The target is small ribosomal subunit protein bS6m from Sordariomycetes.

Target sequence: MLYEIIGIARPGNIAEIKELVLTAGQLVLRNGGVIRDISNWGVFLLPSPISKHQVRHRRGHYFVMRYDAGVQAHAIVRDNLAIDPRILRSTGVKLGNGKLDNLSKFGKIPWRSLE

Starting antibody Fv: VH: QITLKESGPTLVKPTQTLTLTCTFSGFSLSTGIVFVSWIRQPPGKALEWLALIIGGMDYENNPSLKSRLTVTKDTSKNQVVLTMTNMDPVDTATYYCARLSDDMYAEYWGQGTLVTVSS VL: DIQMTQSPSSLSTSVGDRVTITCRASQGIDDYIAWYQQKPGKAPKLLIYEASTLQSGVASRFSGSGSGTDFTFTISSLQPEDVATYFCQQYYDTPYTFGQGTKLEIK

Modelled complex:
């Protein structure tokens, strides 16, 4: 099954985003999945302010992960992101028939240029 | 030139499920982040925001309608689809799709489609 | 939910006159307000966003101001083609909400 997770992290610390993505990617691999794409979408306005730990966030750092996995492996990845304090919101969806041509292609911000 | 067009049935019976399709032209849903909303306007009344979709899934639905709404995206057809269950005469409205800016205001609107819910 | 209270509900004035429409939000929305024009049988058209920023291609006679809870939309010199209903909309928090509208007519 091809899955897409859109994650929104608190902004301002790219090292956190890299660590979140690496950890989630390793979790996919450990549970027998295959990574197809990991993209840094960048910082955008949140549709609604999100409060976490008494900090009100107006903007979030969006990233996307696309991977092949079983239903249980996807649930594990999704659940791990949902409880992470660095994540403001995450959502997951099963994509069509698994063809990448049917997927949203998102503009990339180079990971290296953010160092 | 970016355009949006709503399509689907114009008459629906109470309790039926409404399915509306928004088709994009002059812009691809696969290029960059795209924020899309469904918005409706009952005759002679204010506009009501229904849902926001990012990527392939509903990001946020109007809480008053949340259990009745599903929004999906098909990038291969350049379409966004609204599904609304258990229609009632009070749901009679013109339904619009809109492409939002990165800051969430509605930059481009479809022409709208009137959906009448009646026996 | 954030309520947007728009006034007046209708307005009739002459070509060349200055038109002022106000919106009040039930809570602070910073500058997250947009103004739309809707002609009969047509979809809304974006005129102003971020309280005061004019959308590309929109005539300079349209303007907006305000922040927080009180906002004003102005047409500096009314033209015949400006006959429409005008709506404010907050995009600060979901559900996004619209004012009730102001029908603008020419005497």
């Amino acid at each position: 099954m091809l899955y897409e997770i859109i994650g929104i992290a608190r902004p301002g610390n790219i090292a956190e985003i890299k660590e979140l993505v690496l950890t989630a990617g390793q979790l996919v691999l450990r549970n027998g999945g295959v990574i197809r794409d990991i993209s840094n979408w960048g910082v955008f306005l949140l549709p609604s302010p999100i409060s976490k730990h008494q900090v009100r966030h107006r903007r979030g750092h969006y990233f996307v992960m696309r991977y092949d996995a079983g239903v249980q492996a996807h649930a594990i990845v999704r659940d791990n992101l949902a409880i992470d304090p660095r994540i403001l919101r995450s959502t997951g969806v099963k994509l069509g028939n698994g063809k990448l041509d049917n997927l949203s292609k998102f503009g990339k911000i180079p990971w290296r240029s953010l160092e | 030139q970016i355009t949006l067009k709503e399509s689907g049935p114009t008459l629906v019976k109470p309790t039926q499920t409404l399915t509306l399709t928004c088709t994009f032209s002059g812009f691809s849903l696969s290029t960059g982040i795209v924020f899309v909303s469904w918005i409706r306007q009952p005759p002679g009344k204010a506009l009501e925001w229904l849902a926001l979709i990012i990527g392939g899934m509903d990001y946020e639905n109007n809480p008053s309608l949340k259990s009745r709404l599903t929004v999906t995206k098909d990038t291969s057809k350049n379409q966004v689809v609204l599904t609304m269950t258990n229609m009632d005469p009070v749901d009679t409205a013109t339904y619009y799709c809109a492409r939002l800016s990165d800051d969430m205001y509605a930059e481009y609107w479809g022409q709208g489609t009137l959906v009448t819910v009646s026996s | 939910d954030i309520q947007m209270t728009q006034s007046p509900s209708s307005l009739s004035t002459s070509v060349g006159d200055r038109v002022t429409i106000t919106c009040r939000a039930s809570q602070g929305i910073d500058d997250y307000i947009a103004w739309y024009q809707q002609k009969p049988g047509k979809a809304p058209k974006l005129l102003i966003y971020e309280a005061s920023t004019l959308q590309s291609g929109v005539a300079s006679r349209f303007s907006g101001s305000g922040s927080g809870t009180d906002f004003t939309f102005t047409i500096s010199s009314l033209q015949p083609e400006d006959v429409a209903t005008y709506f404010c909309q907050q995009y600060y928090d979901t559900p996004y909400t619209f004012g009730q509208g102001t029908k603008l007519e020419i005497k």

All structures and binding effects described here are computed, and none has been measured.

What happens with asparagine in place of H:Ser30, leucine in place of H:Met57, tyrosine in place of H:Asp102 and tryptophan in place of H:Asp103? (H: and L: mark the antibody's heavy and light chains, target residues have no prefix, and each chain is numbered sequentially.) This candidate is predicted to diminish binding sharply. Originally, H:Ser30 makes a backbone hydrogen bond with Lys105, H:Met57 lies along the strand at Val93, and H:Asp102 meets Phe44. The candidate cannot be placed reliably, so the cause is unclear.

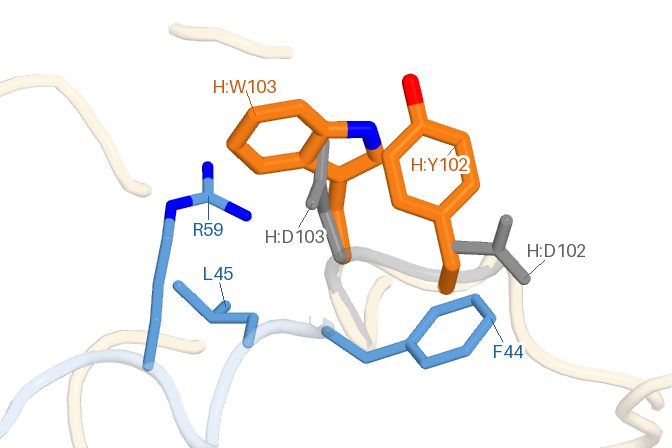
Tyrosine in place of H:Asp102 and tryptophan in place of H:Asp103, overlaid on the earlier pose near Phe44, Leu45 and Arg59, with old side chains gray, new ones orange and target residues blue. Throughout, dashed lines are the polar contacts of just the one model drawn; only those that persist from model to model count as bonds in the text.

How about serine in place of H:Gly32 and asparagine in place of L:Asp93? Predicted binding is essentially unchanged, and the starting design remains the incumbent. The serine finds no steady partner, while the asparagine gives up a hydrogen bond to Ser48, suggesting that this bond is dispensable.

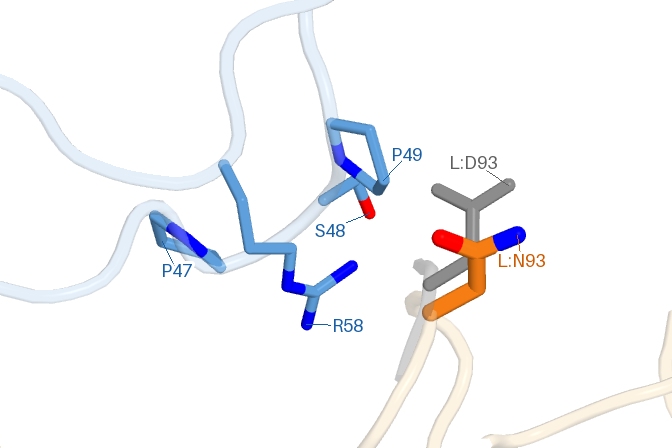
Asparagine in place of L:Asp93, near Ser48 and Pro49.

What does glutamate in place of H:Tyr59 do in CDR-H2? It is predicted to diminish binding greatly. The tyrosine rests against Ile8, Pro47 and Arg89, whereas the candidate has no dependable pose. A charge complementary to Arg89 apparently cannot replace the ring's broad packing surface.

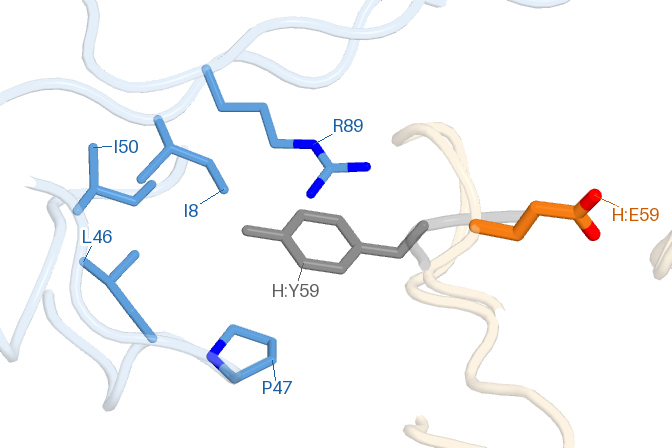
Glutamate in place of H:Tyr59, overlaid on the earlier pose near Ile8, Pro47 and Arg89.

What follows from proline in place of H:Ile33, tyrosine in place of H:Gly56, asparagine in place of H:Met57 and serine in place of L:Asp93? Together they are predicted to diminish binding severely. They replace an isoleucine nestled against Trp41, Phe44 and Tyr62, and exchange methionine's nonpolar strand contact for a shorter, polar group. No reliable complex emerges, and no single mutation can be blamed.

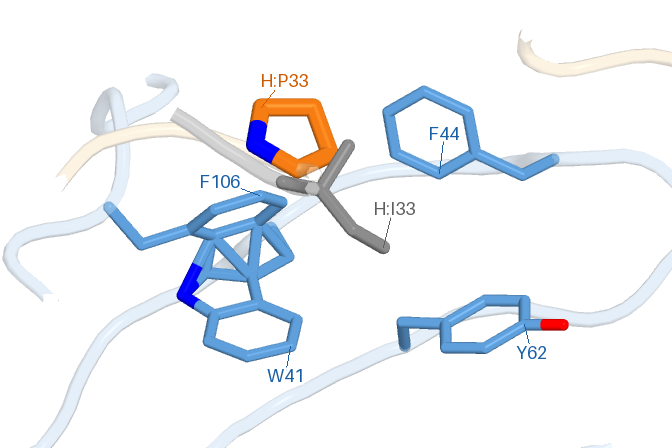
Proline in place of H:Ile33, overlaid on the earlier pose near Trp41, Phe44 and Tyr62.

How does a candidate fare with isoleucine in place of H:Phe35, proline in place of H:Asp103, arginine in place of L:Tyr32 and lysine in place of L:Thr94? The set is predicted to diminish binding. Before the change, L:Tyr32 leans on Arg58 and L:Thr94 hydrogen-bonds to Ser48. An arginine facing Arg58 might be repelled, but the new placement is too uncertain to tell.

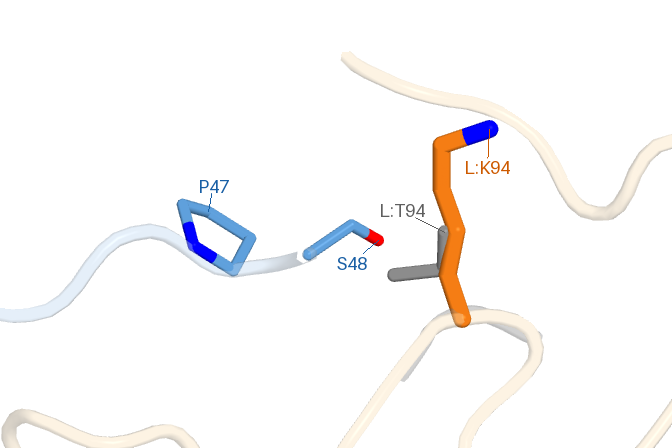
Lysine in place of L:Thr94, overlaid on the earlier pose near Pro47 and Ser48.

What about leucine in place of H:Phe35 and arginine in place of H:Asp102? The pair is predicted to boost binding and makes a new incumbent. The leucine reaches Phe44, whereas phenylalanine only grazed Tyr62. In CDR-H3, the arginine keeps its predecessor's Phe44 contact, hydrogen-bonds to the Trp41 backbone and pairs its own backbone with that of Leu45. Neighbouring H:Asp103 gains a salt bridge to Arg59. Better seating against these strands probably explains the gain, though neither mutation is tested alone.

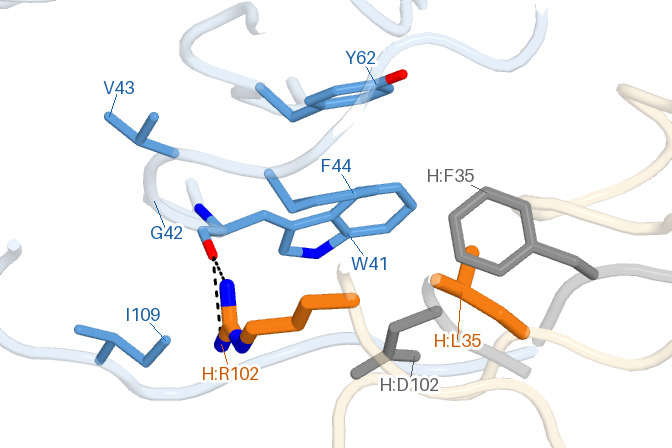
Arginine in place of H:Asp102 and leucine in place of H:Phe35, near Trp41, Phe44 and Tyr62.

What comes of alanine in place of H:Gly32 and valine in place of H:Leu52? These mutations are predicted to diminish binding. The alanine, like the glycine, has no lasting contact, and the smaller valine still meets Pro47. However, H:Glu60 trades its Arg89 salt bridge for a hydrogen bond to Ser48, possibly a poor exchange.

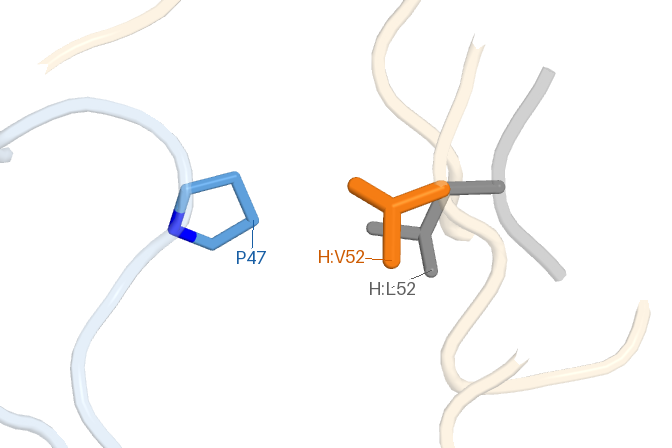
Valine in place of H:Leu52, beside Pro47.

What if the antibody has leucine in place of H:Gly32, isoleucine in place of H:Leu52, glutamate in place of H:Arg102 and serine in place of L:Asp93? This too is predicted to diminish binding. Glutamate still touches Phe44 but lacks arginine's bonds to Trp41 and Leu45, while isoleucine only brushes Pro47 and serine loses hold of Ser48. The missing backbone bonds plausibly contribute.

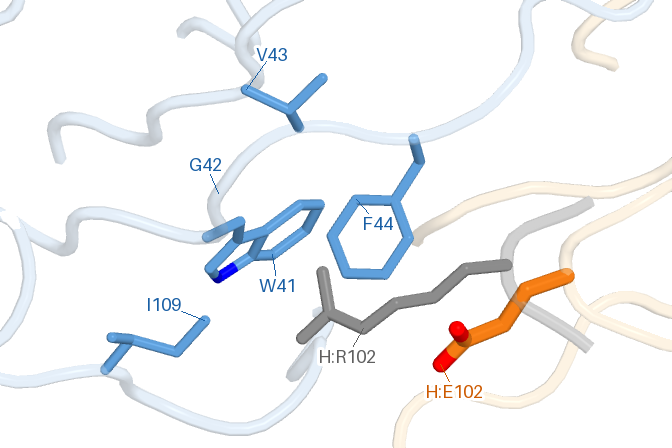
Glutamate in place of H:Arg102, near Trp41 and Phe44.

How does CDR-L3 respond to alanine in place of L:Tyr96? The truncation is predicted to diminish binding. Tyrosine hydrogen-bonds to the Pro47 backbone; alanine makes no steady contact, and the antibody shifts. A methyl group seems too small to support this target loop.

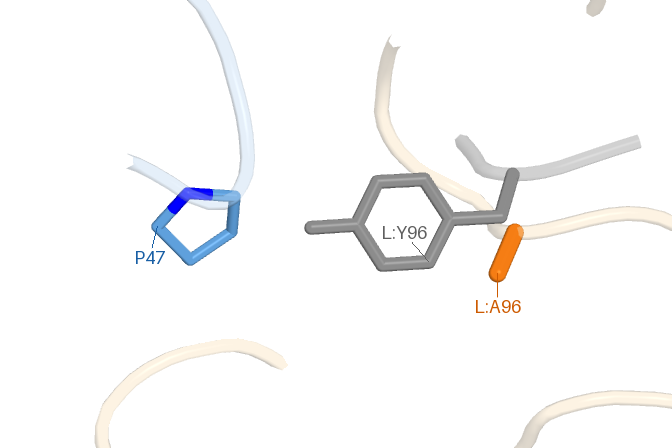
Alanine in place of L:Tyr96, near Pro47.

What results from proline in place of H:Ile33, lysine in place of L:Asp93, valine in place of L:Thr94 and phenylalanine in place of L:Tyr96? The combination is predicted to boost binding greatly, and all four pass into the incumbent. Proline keeps the Trp41 contact and adds Phe44. Lysine rests on Ser48 without aspartate's hydrogen bond. Valine gains a backbone bond with Pro47, and phenylalanine packs against that ring instead of hydrogen-bonding to its backbone. Nonpolar side chains appear to suit Pro47, although individual contributions cannot be separated.

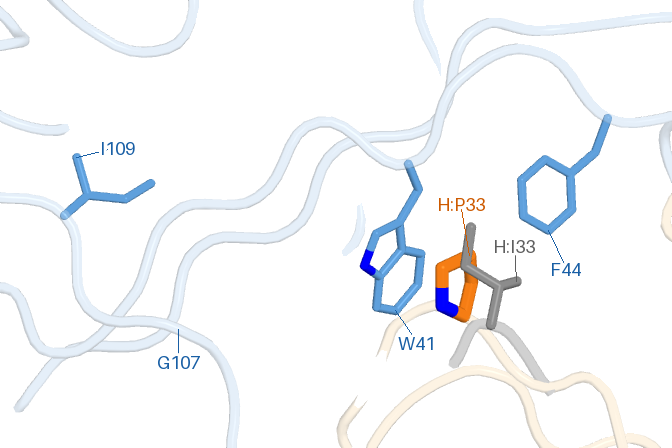
Proline in place of H:Ile33, near Trp41 and Phe44.

What is the effect of arginine in place of H:Gly55 in CDR-H2? It is predicted to diminish binding steeply. Glycine only skims the target, while arginine reaches Trp41 but brings its positive charge close to Arg66. The antibody moves, and H:Tyr59 loses its packing against Ile6 and Arg89. Repulsion and crowding are likely causes.

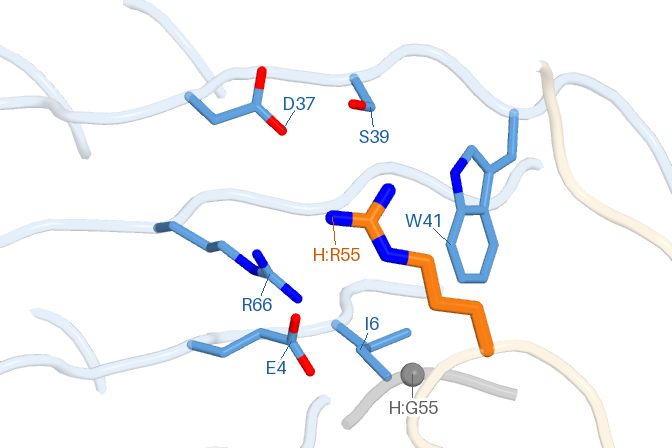
Arginine in place of H:Gly55, near Glu4, Trp41 and Arg66.

And next door, tyrosine in place of H:Gly56? This mutation is predicted to boost binding and joins the incumbent. The backbone hydrogen bond to Glu4 survives, and the ring now lies against Glu4, Arg66, Leu95 and Leu103, probably covering surface that glycine leaves bare. The same mutation appears in an earlier losing candidate, so a group's result need not hold for each member.

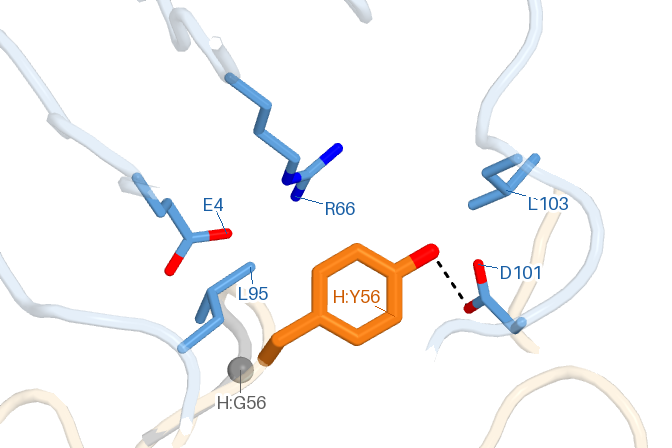
Tyrosine in place of H:Gly56, among Glu4, Arg66, Leu95 and Leu103.

What do tyrosine in place of H:Met57 and leucine in place of H:Asp58 bring? They are predicted to diminish binding sharply. Tyrosine touches Leu95 as well as Val93, and leucine reaches Ile6 where aspartate had no partner. Yet the pose shifts, costing H:Tyr56 its Glu4 bond and Arg66 contact. The added packing seems to displace more useful interactions.

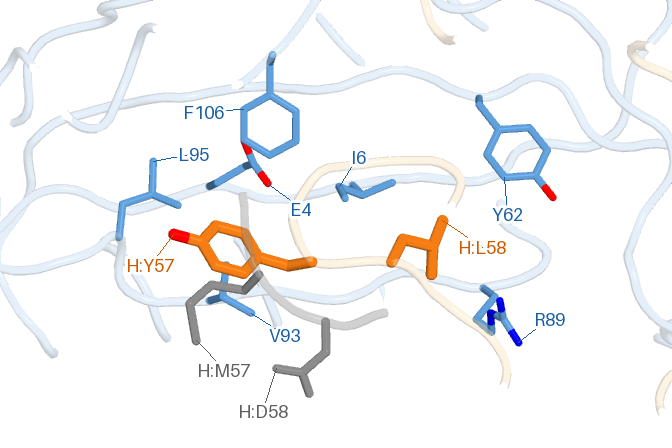
Tyrosine in place of H:Met57 and leucine in place of H:Asp58, near Ile6, Val93 and Leu95.

How about glutamine in place of H:Leu52, arginine in place of H:Glu60, tryptophan in place of L:Tyr91 and glutamate in place of L:Lys93? This candidate is predicted to diminish binding greatly. Glutamine scarcely reaches Pro47, glutamate lets go of Ser48, and tryptophan preserves the Leu45 contact. Arginine turns the Arg89 salt bridge into a meeting of like charges, a plausible part of the loss.

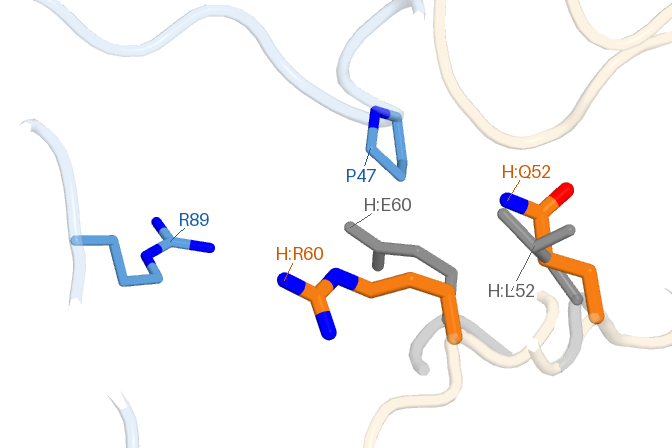
Arginine in place of H:Glu60 and glutamine in place of H:Leu52, near Pro47 and Arg89, with the old binder overlaid on the new pose.

The best design overall is the incumbent carrying H:Pro33, H:Leu35, H:Tyr56, H:Arg102, L:Lys93, L:Val94 and L:Phe96, which together are predicted to boost binding greatly over the start.

Its sequence: VH: QITLKESGPTLVKPTQTLTLTCTFSGFSLSTGPVLVSWIRQPPGKALEWLALIIGYMDYENNPSLKSRLTVTKDTSKNQVVLTMTNMDPVDTATYYCARLSRDMYAEYWGQGTLVTVSS VL: DIQMTQSPSSLSTSVGDRVTITCRASQGIDDYIAWYQQKPGKAPKLLIYEASTLQSGVASRFSGSGSGTDFTFTISSLQPEDVATYFCQQYYKVPFTFGQGTKLEIK

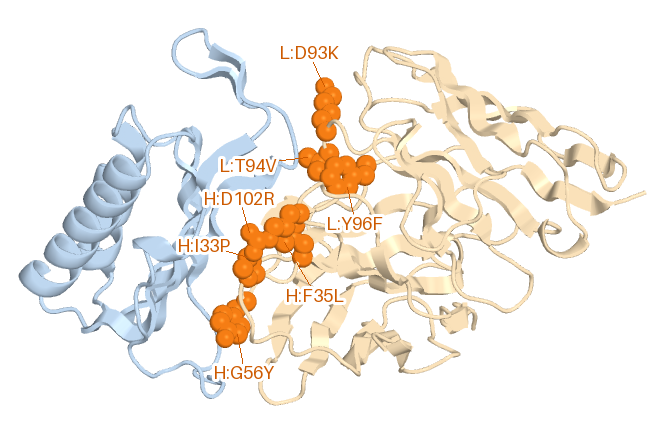
The final complex, with the target pale blue, the binder pale orange and side chains that differ from the start as orange spheres.

The predictions favor a binder that surrounds Pro47 with nonpolar side chains, such as H:Leu52, L:Val94 and L:Phe96, and covers Trp41 and Phe44 with H:Pro33 and H:Leu35. They favor aromatic rings at H:Tyr56 and H:Tyr59, hydrogen bonds from H:Arg102 to the target backbone, and acidic H:Glu60 and H:Asp103 opposite Arg89 and Arg59. They disfavor positive charge beside Arg66 or Arg89, removing the ring of H:Tyr59 or L:Phe96, and added bulk that unseats CDR-H2.